# Tuning a minibinder against a Sebaldella acetyltransferase

The target is a GCN5-related N-acetyltransferase from Sebaldella, or possibly one domain of it. The binding site lies mainly on its β-strands, along the stretch from K149 to R156 and around D161, I163 and I166, with V85 and the loop residue Q86 nearby.

Target sequence: MEKISETERLVIKEVTYEDFDNLSVMLKDLEVMYAWEHSFSDEEVKEWIDNNIKSYREDGTGYFTIIEKESGRFAGQAGLHYSVVQDKRILEIGYIFMKEFWNKGYAYEAAMFFIKQAFHKMEEKEIYALIRPENYRSSGLAEKLGFNKISSFVKRYKEKDMIHDIYILKKDSK

The starting design is a 78-residue minibinder that meets this site with a short strand, neighbouring loops and parts of two helices.

Starting sequence: MTRLQFVRAAERVLREHGVTPVQIDRLDADEELTDPADIDRRIEVVARAGAPYVPSPRAAEALLEALRREVRAARRRS

This is the structural model for those sequences.
Amino acid sequence: MEKISETERLVIKEVTYEDFDNLSVMLKDLEVMYAWEHSFSDEEVKEWIDNNIKSYREDGTGYFTIIEKESGRFAGQAGLHYSVVQDKRILEIGYIFMKEFWNKGYAYEAAMFFIKQAFHKMEEKEIYALIRPENYRSSGLAEKLGFNKISSFVKRYKEKDMIHDIYILKKDSK
Amino acid sequence: MTRLQFVRAAERVLREHGVTPVQIDRLDADEELTDPADIDRRIEVVARAGAPYVPSPRAAEALLEALRREVRAARRRS
């Protein structure tokens, strides 16, 4: 049975295999995925779904499917996930939206929902965002949400070394 | 050279140049880096990550040259 959360304009629910076709469109689109420098294969889309389902059970969070209430359409994914940066376990926020849903404030709205979940329900004290330096849309949103850039991390991803700027949001920060 | 040898050489230079906010992923430590052009590209990535944290464009050039020197020396020893 699906568990549904809502914001003013969005429905937030756990990813299932019913999302496969929508995820395939989004995660294969290099205009959407340009900061990843990678278009997903069908196997990678399946792994994405499997990893998030596992994450819900093991960590209580992951990437969630975002639905626009007005149209009922798949808008993207957003959520919280644990990762390891230089041997530290951190809580990272992420958001990926279909291009037609950009510039509507939906990423901000979804991110605010997950920030509140992290600080109040999960009782976390810090949230991180790892953002490519060239991804101005994402860094602009992070700054609007109150994140501050503190460092950079040269991340190993798909046999590439890729620069990520590390942003932090602390509970009770201005 | 191994990826770990590359990371350690790069970290020595970053430390010597006061670029403490830059960290480098240690995944795949045993990966062999055999292509000189690929090693040069990795050097340039580290230098680009460090450039915002040095006081001037000339300091950024010095960082890049120091990275090249140290990584290439470490490669010859490996």

Every structure and binding effect here comes from computation, not from measurement. Each candidate adds mutations to the best design so far, called the parent, and is compared with it. Mutations are always in the binder.

## 1. What do P21L and R48F do together?

The binder's P21, in a loop just before its strand, rests on the target's S151 and shares a backbone hydrogen bond with S152. R48, in the second helix, lies against the target's I163.

The pair comes out ahead in the prediction and becomes the parent. L21 and F48 keep the same partners, and the binder's Y53 adds a hydrogen bond to the backbone of the target's S152. Removing proline's rigid ring may let the loop settle more comfortably, but this candidate alone cannot say which mutation helps.

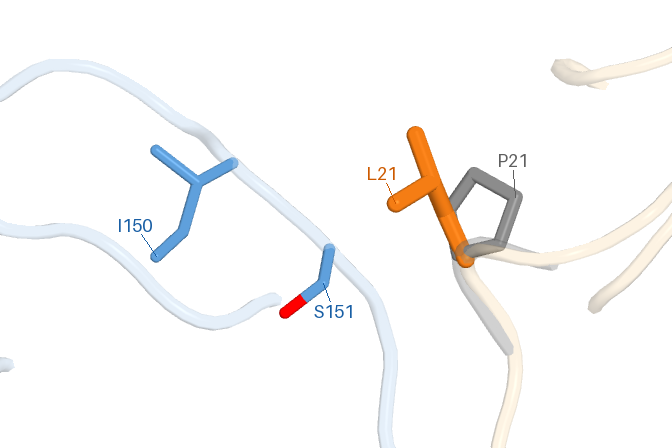
P21L beside the target's I150 and S151, with the old side chain in gray, the new one in orange and target residues in blue. Throughout, dashed lines are the polar contacts of just the one model drawn; the text follows the consensus of the predictions, so the two can differ.

## 2. What happens with F48R?

The binder's F48 sits on the target's I163, and this mutation returns it to arginine.

The result is a predicted gain, and it is carried forward. The new parent differs from the start only by P21L, so that mutation helps on its own. R48 touches I163 just as phenylalanine did, leaving the preference unexplained by contacts. Perhaps arginine's flexible hydrocarbon stem covers the isoleucine while its charged tip stays in water.

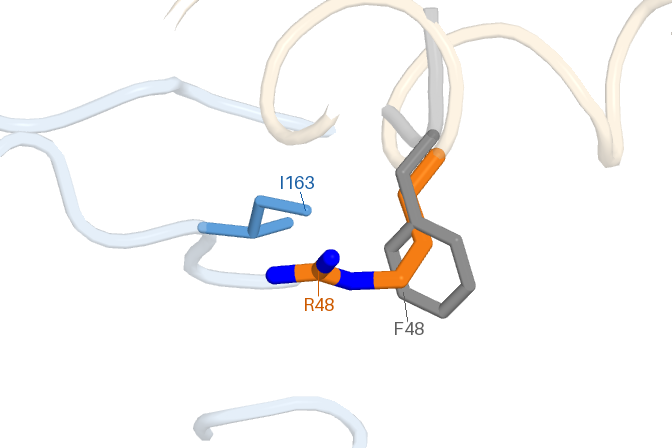
F48R next to the target's I163.

## 3. How do R3L and V22Y fare?

R3, in the binder's first helix, forms a salt bridge with the target's D161 and leans on R156, despite their shared positive charge. V22, in the binder's strand, only grazes the target's S152 and V154.

This candidate ranks far worse, with no reliable binding pose to inspect. Leucine cannot make the salt bridge, and a bulky tyrosine might crowd the place where the strands meet. Either or both could be responsible.

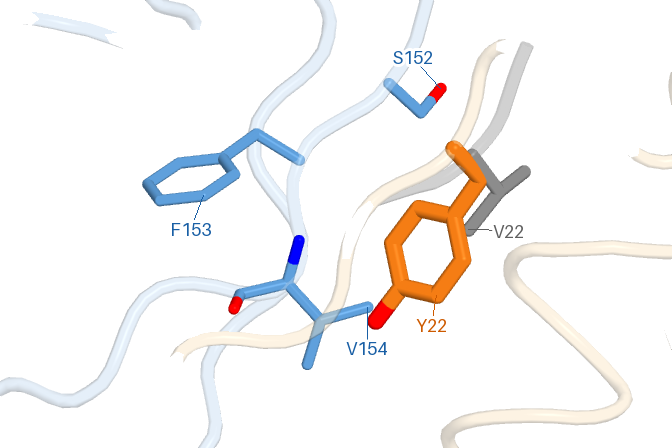
V22Y overlaid on the parent's pose, with the target's S152, F153 and V154.

## 4. What does R48V change?

This mutation puts a small hydrophobic residue in place of the binder's R48, which lies on the target's I163.

The predicted loss is large, and the binder's placement becomes uncertain. Arginine and phenylalanine both reach I163, whereas valine may be too short. Its branching close to the backbone also suits helices poorly.

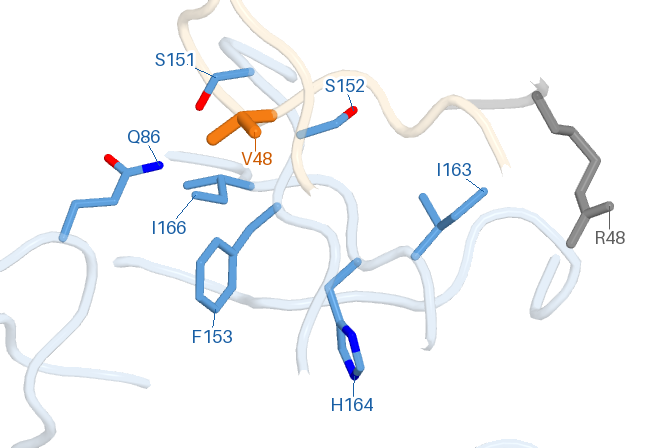
R48V superimposed on the parent's pose, among target residues including S152, I163 and I166.

## 5. What comes of Q23T with A49D?

The binder's Q23 touches the target's Q86, and its backbone pairs with S152 and V154. A49, in the second helix, sits against the target's I163.

Together they fall far behind in the prediction, and no trustworthy pose emerges. Aspartate would press a charge against a hydrophobic side chain, and threonine might not reach Q86. Their effects cannot be separated here.

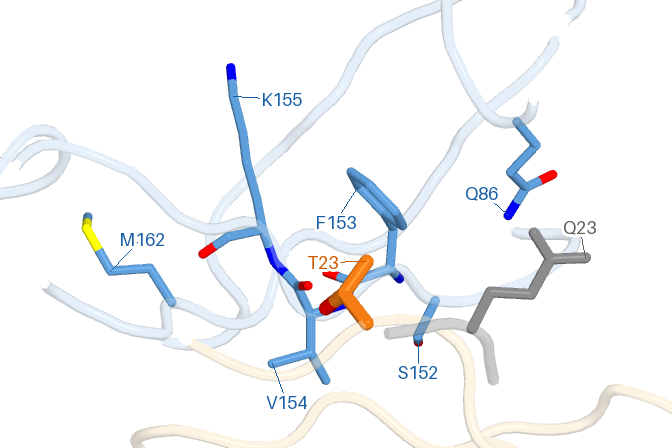
Q23T overlaid on the parent's pose, near the target's Q86 and S152 through K155.

## 6. Where do R3L, R42Y and Y53S lead?

The binder's R3 and R42 both form salt bridges with the target's D161 while sitting near the like-charged R156. Y53 rests on the target's S151 and S152 and hydrogen-bonds to the latter.

They lead to a large predicted loss. L3 still touches R156, and Y42 lies against R156, Y157 and D161, but the salt bridges to D161 are gone and S53 makes no lasting contact. The binder's L21, D25 and L27 also lose interactions. The new aromatic packing probably cannot make up for loosening both ends of the interface.

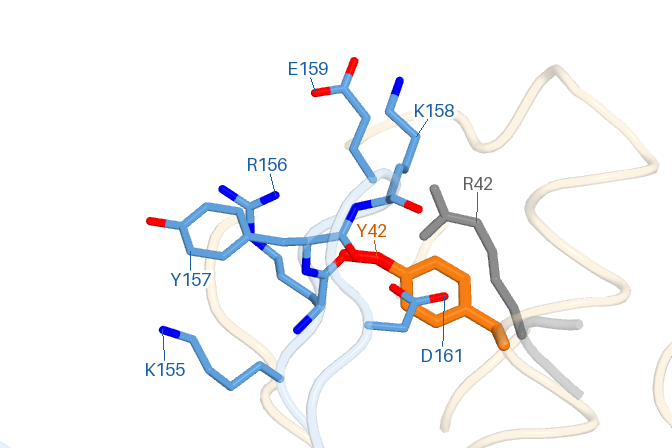
R42Y with the target's K155 through E159 and D161.

## 7. What is the effect of A49I?

Here isoleucine replaces the binder's A49, whose methyl group touches the target's I163.

The candidate ranks far worse, and the prediction finds no convincing pose. Pairing two hydrophobic residues sounds attractive, but alanine may already fill the space. A larger side chain would then push the helix away from the target.

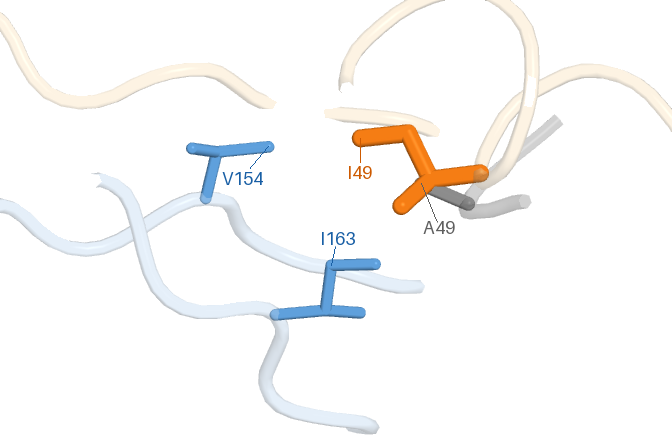
A49I beside the target's V154 and I163.

## 8. How does the design respond to R3Y, L21G and Q23L?

The binder's R3 bridges to the target's D161 and lies against R156. L21 touches S151 and Q23 touches Q86, and both bond to the target's strand through their backbones.

The trio ranks better in the prediction and becomes the parent. Y3 stays on R156, giving up the salt bridge but removing a repulsion. G21 loses the S151 contact and keeps its backbone bond. L23 retains the strand pairing and Q86 while adding the target's F153.

Elsewhere, the binder's L27 and D28 trade their packing and salt bridge with R156 for hydrogen bonds to it from their backbones, and R42 now also presses against D161. Hydrophobic contact with F153 and less crowding of positive charge are plausible benefits, though no single mutation can take the credit.

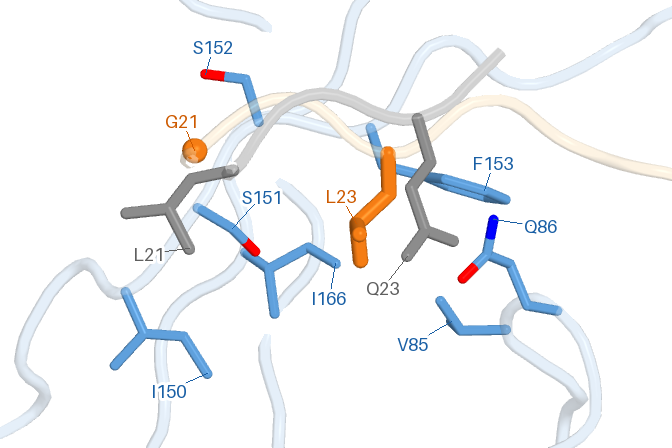
Q23L and L21G, with target residues including Q86, S151, S152 and F153.

## 9. What do L23Y and R42K bring?

The binder's L23 touches the target's Q86 and F153. R42 lies against D161 and forms a salt bridge with it.

This candidate comes out behind in the prediction. Y23 keeps Q86 and the backbone pairing but touches S151 instead of F153. K42 preserves the salt bridge without the packing. Each gives up a close contact, and either loss could matter.

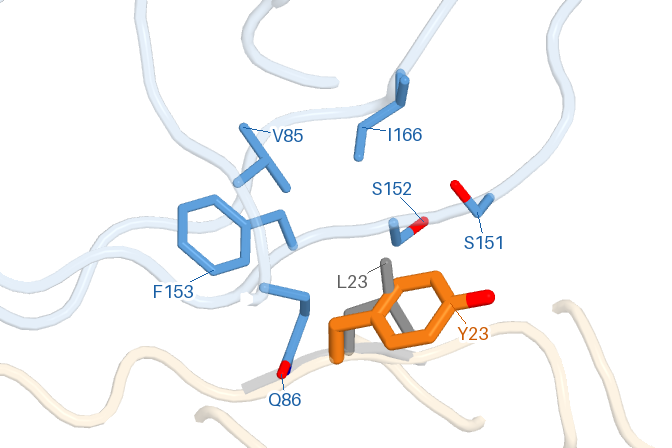
L23Y near the target's Q86, S151, S152 and F153.

## 10. How do L23V, E31R and Y53F combine?

The binder's L23 covers the target's Q86 and F153, E31 forms a loop salt bridge with R156, and Y53 hydrogen-bonds to S152.

A large predicted loss follows, with no dependable pose. Valine shortens the reach at 23, arginine turns an attraction to R156 into a likely repulsion, and phenylalanine lacks tyrosine's hydroxyl. How much each costs is unknown.

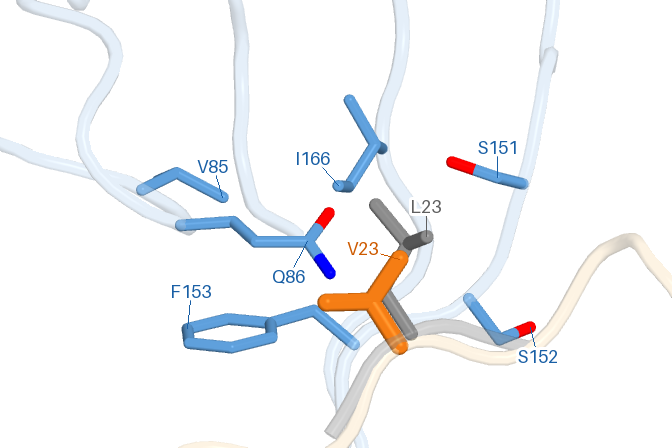
L23V among the target's V85, Q86, S151 through F153 and I166.

## 11. What about E31K, L33M and R42N?

The binder's E31 and R42 form salt bridges with the target's R156 and D161, respectively. L33, in a loop, only brushes R156.

The prediction ranks this set worse. K31 merely grazes the target's E159, M33 remains marginal, and N42 touches D161 without a charge to pair with it. The backbone bonds from L27 and D28 to R156 also disappear. The binder's Y3 gains packing and a hydrogen bond with D161, and its E11 bonds to Q86, but these apparently do not compensate.

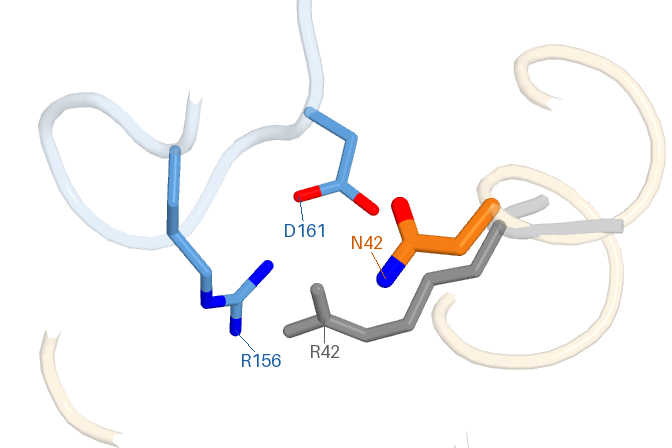
R42N beside the target's R156 and D161.

## 12. What does L23E do?

Glutamate replaces the binder's L23, which sits against the target's Q86 and F153.

It is a predicted loss. E23 keeps the backbone pairing and hydrogen-bonds to Q86, but no longer packs against either residue. As the only mutation, it suggests that hydrophobic coverage is worth more here than a polar bond from a charged side chain.

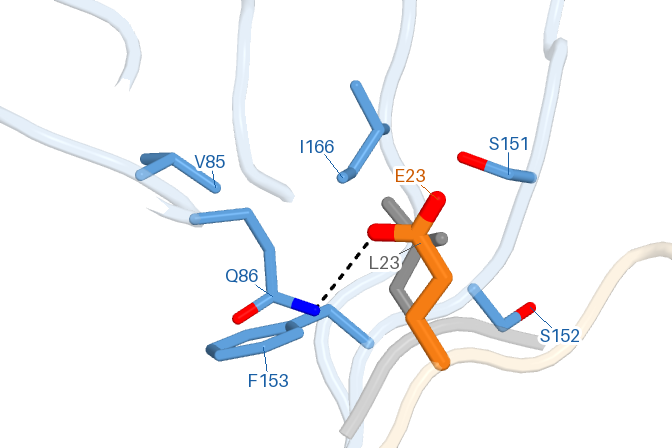
L23E with target residues including Q86, S152 and F153.

## 13. How do L23Q and L27R compare with the parent?

L23Q restores the binder's original glutamine where leucine touches the target's Q86 and F153. L27, in a loop, bonds to R156 through its backbone.

The pair lands behind the parent in the prediction. Q23 touches and hydrogen-bonds to Q86 but misses F153, as tyrosine and glutamate did. R27 keeps the backbone bond, although its positive charge near R156 could also contribute to the loss.

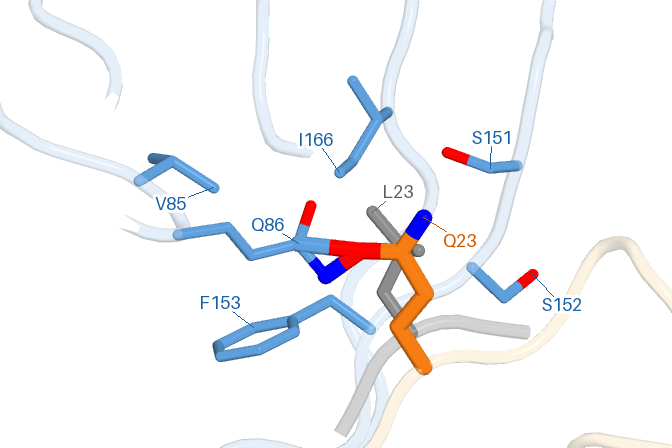
L23Q near the target's V85, Q86 and F153.

## 14. What follows from I24L?

I24, in the binder's strand, rests on the target's V154 and makes a hydrogen bond from its backbone to Q86.

The predicted ranking is about the same, so the parent stays. L24 keeps both interactions, suggesting that either hydrophobic shape can cover V154.

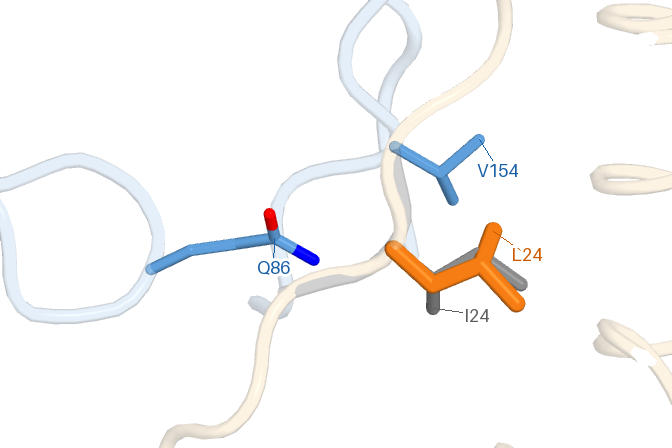
I24L with the target's Q86 and V154.

## 15. What happens with R42L and A49N?

The binder's R42 packs and pairs its charge with the target's D161, while A49 touches I163.

The candidate comes out far behind in the prediction and has no well-defined pose. Leucine cannot form the salt bridge, and asparagine is larger and more polar than alanine. Crowding at 49 would fit the aspartate and isoleucine results too, although this pair does not isolate it.

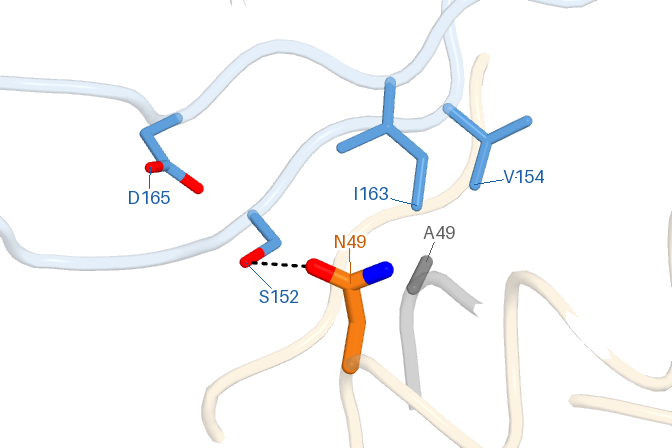
A49N overlaid on the parent's pose, with the target's S152, V154, I163 and D165.

## What this target wants from a binder

The best design is candidate 8, which differs from the start by R3Y, P21G and Q23L. It ranks far better than the start in the prediction, and its interface is modelled with confidence.

Final sequence: MTYLQFVRAAERVLREHGVTGVLIDRLDADEELTDPADIDRRIEVVARAGAPYVPSPRAAEALLEALRREVRAARRRS

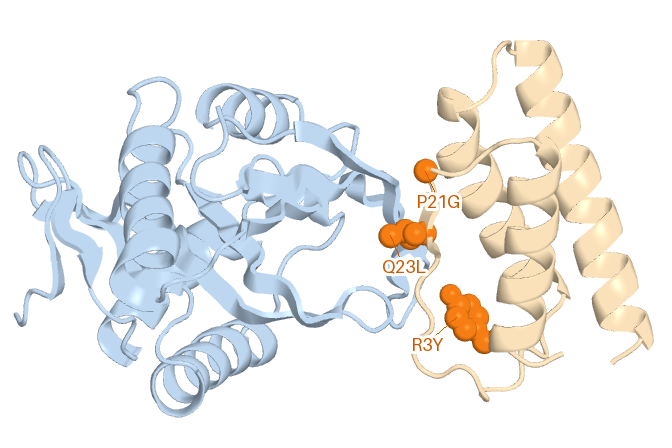
The final complex, with the target in pale blue, the binder in pale orange and side chains that differ from the start as orange spheres.

The predictions favor a binder that pairs its backbone with the target's S152 and V154, here through positions 21, 23 and 25. Leucine outperforms proline at 21, and glycine serves in the best design. Position 23 appears to want a medium-sized hydrophobic side chain that reaches both Q86 and F153. At 24, isoleucine and leucine do about equally well against V154.

Around the target's R156, the favored design uses tyrosine at 3, backbone hydrogen bonds from 27 and 28, and acidic residues at 25 and 31. Arginine at 42 pairs with D161, and tyrosine at 53 bonds to S152. Every candidate that replaces E31, R42 or Y53 ranks worse, though always with other mutations present.

Against the target's I163, the predictions favor a long, flexible arginine at 48 and a small alanine at 49, alongside V45. The clearest things to avoid are valine at 48, extra bulk at 49 and glutamate at 23. More tentatively, they also argue against positive charge in the loop facing R156.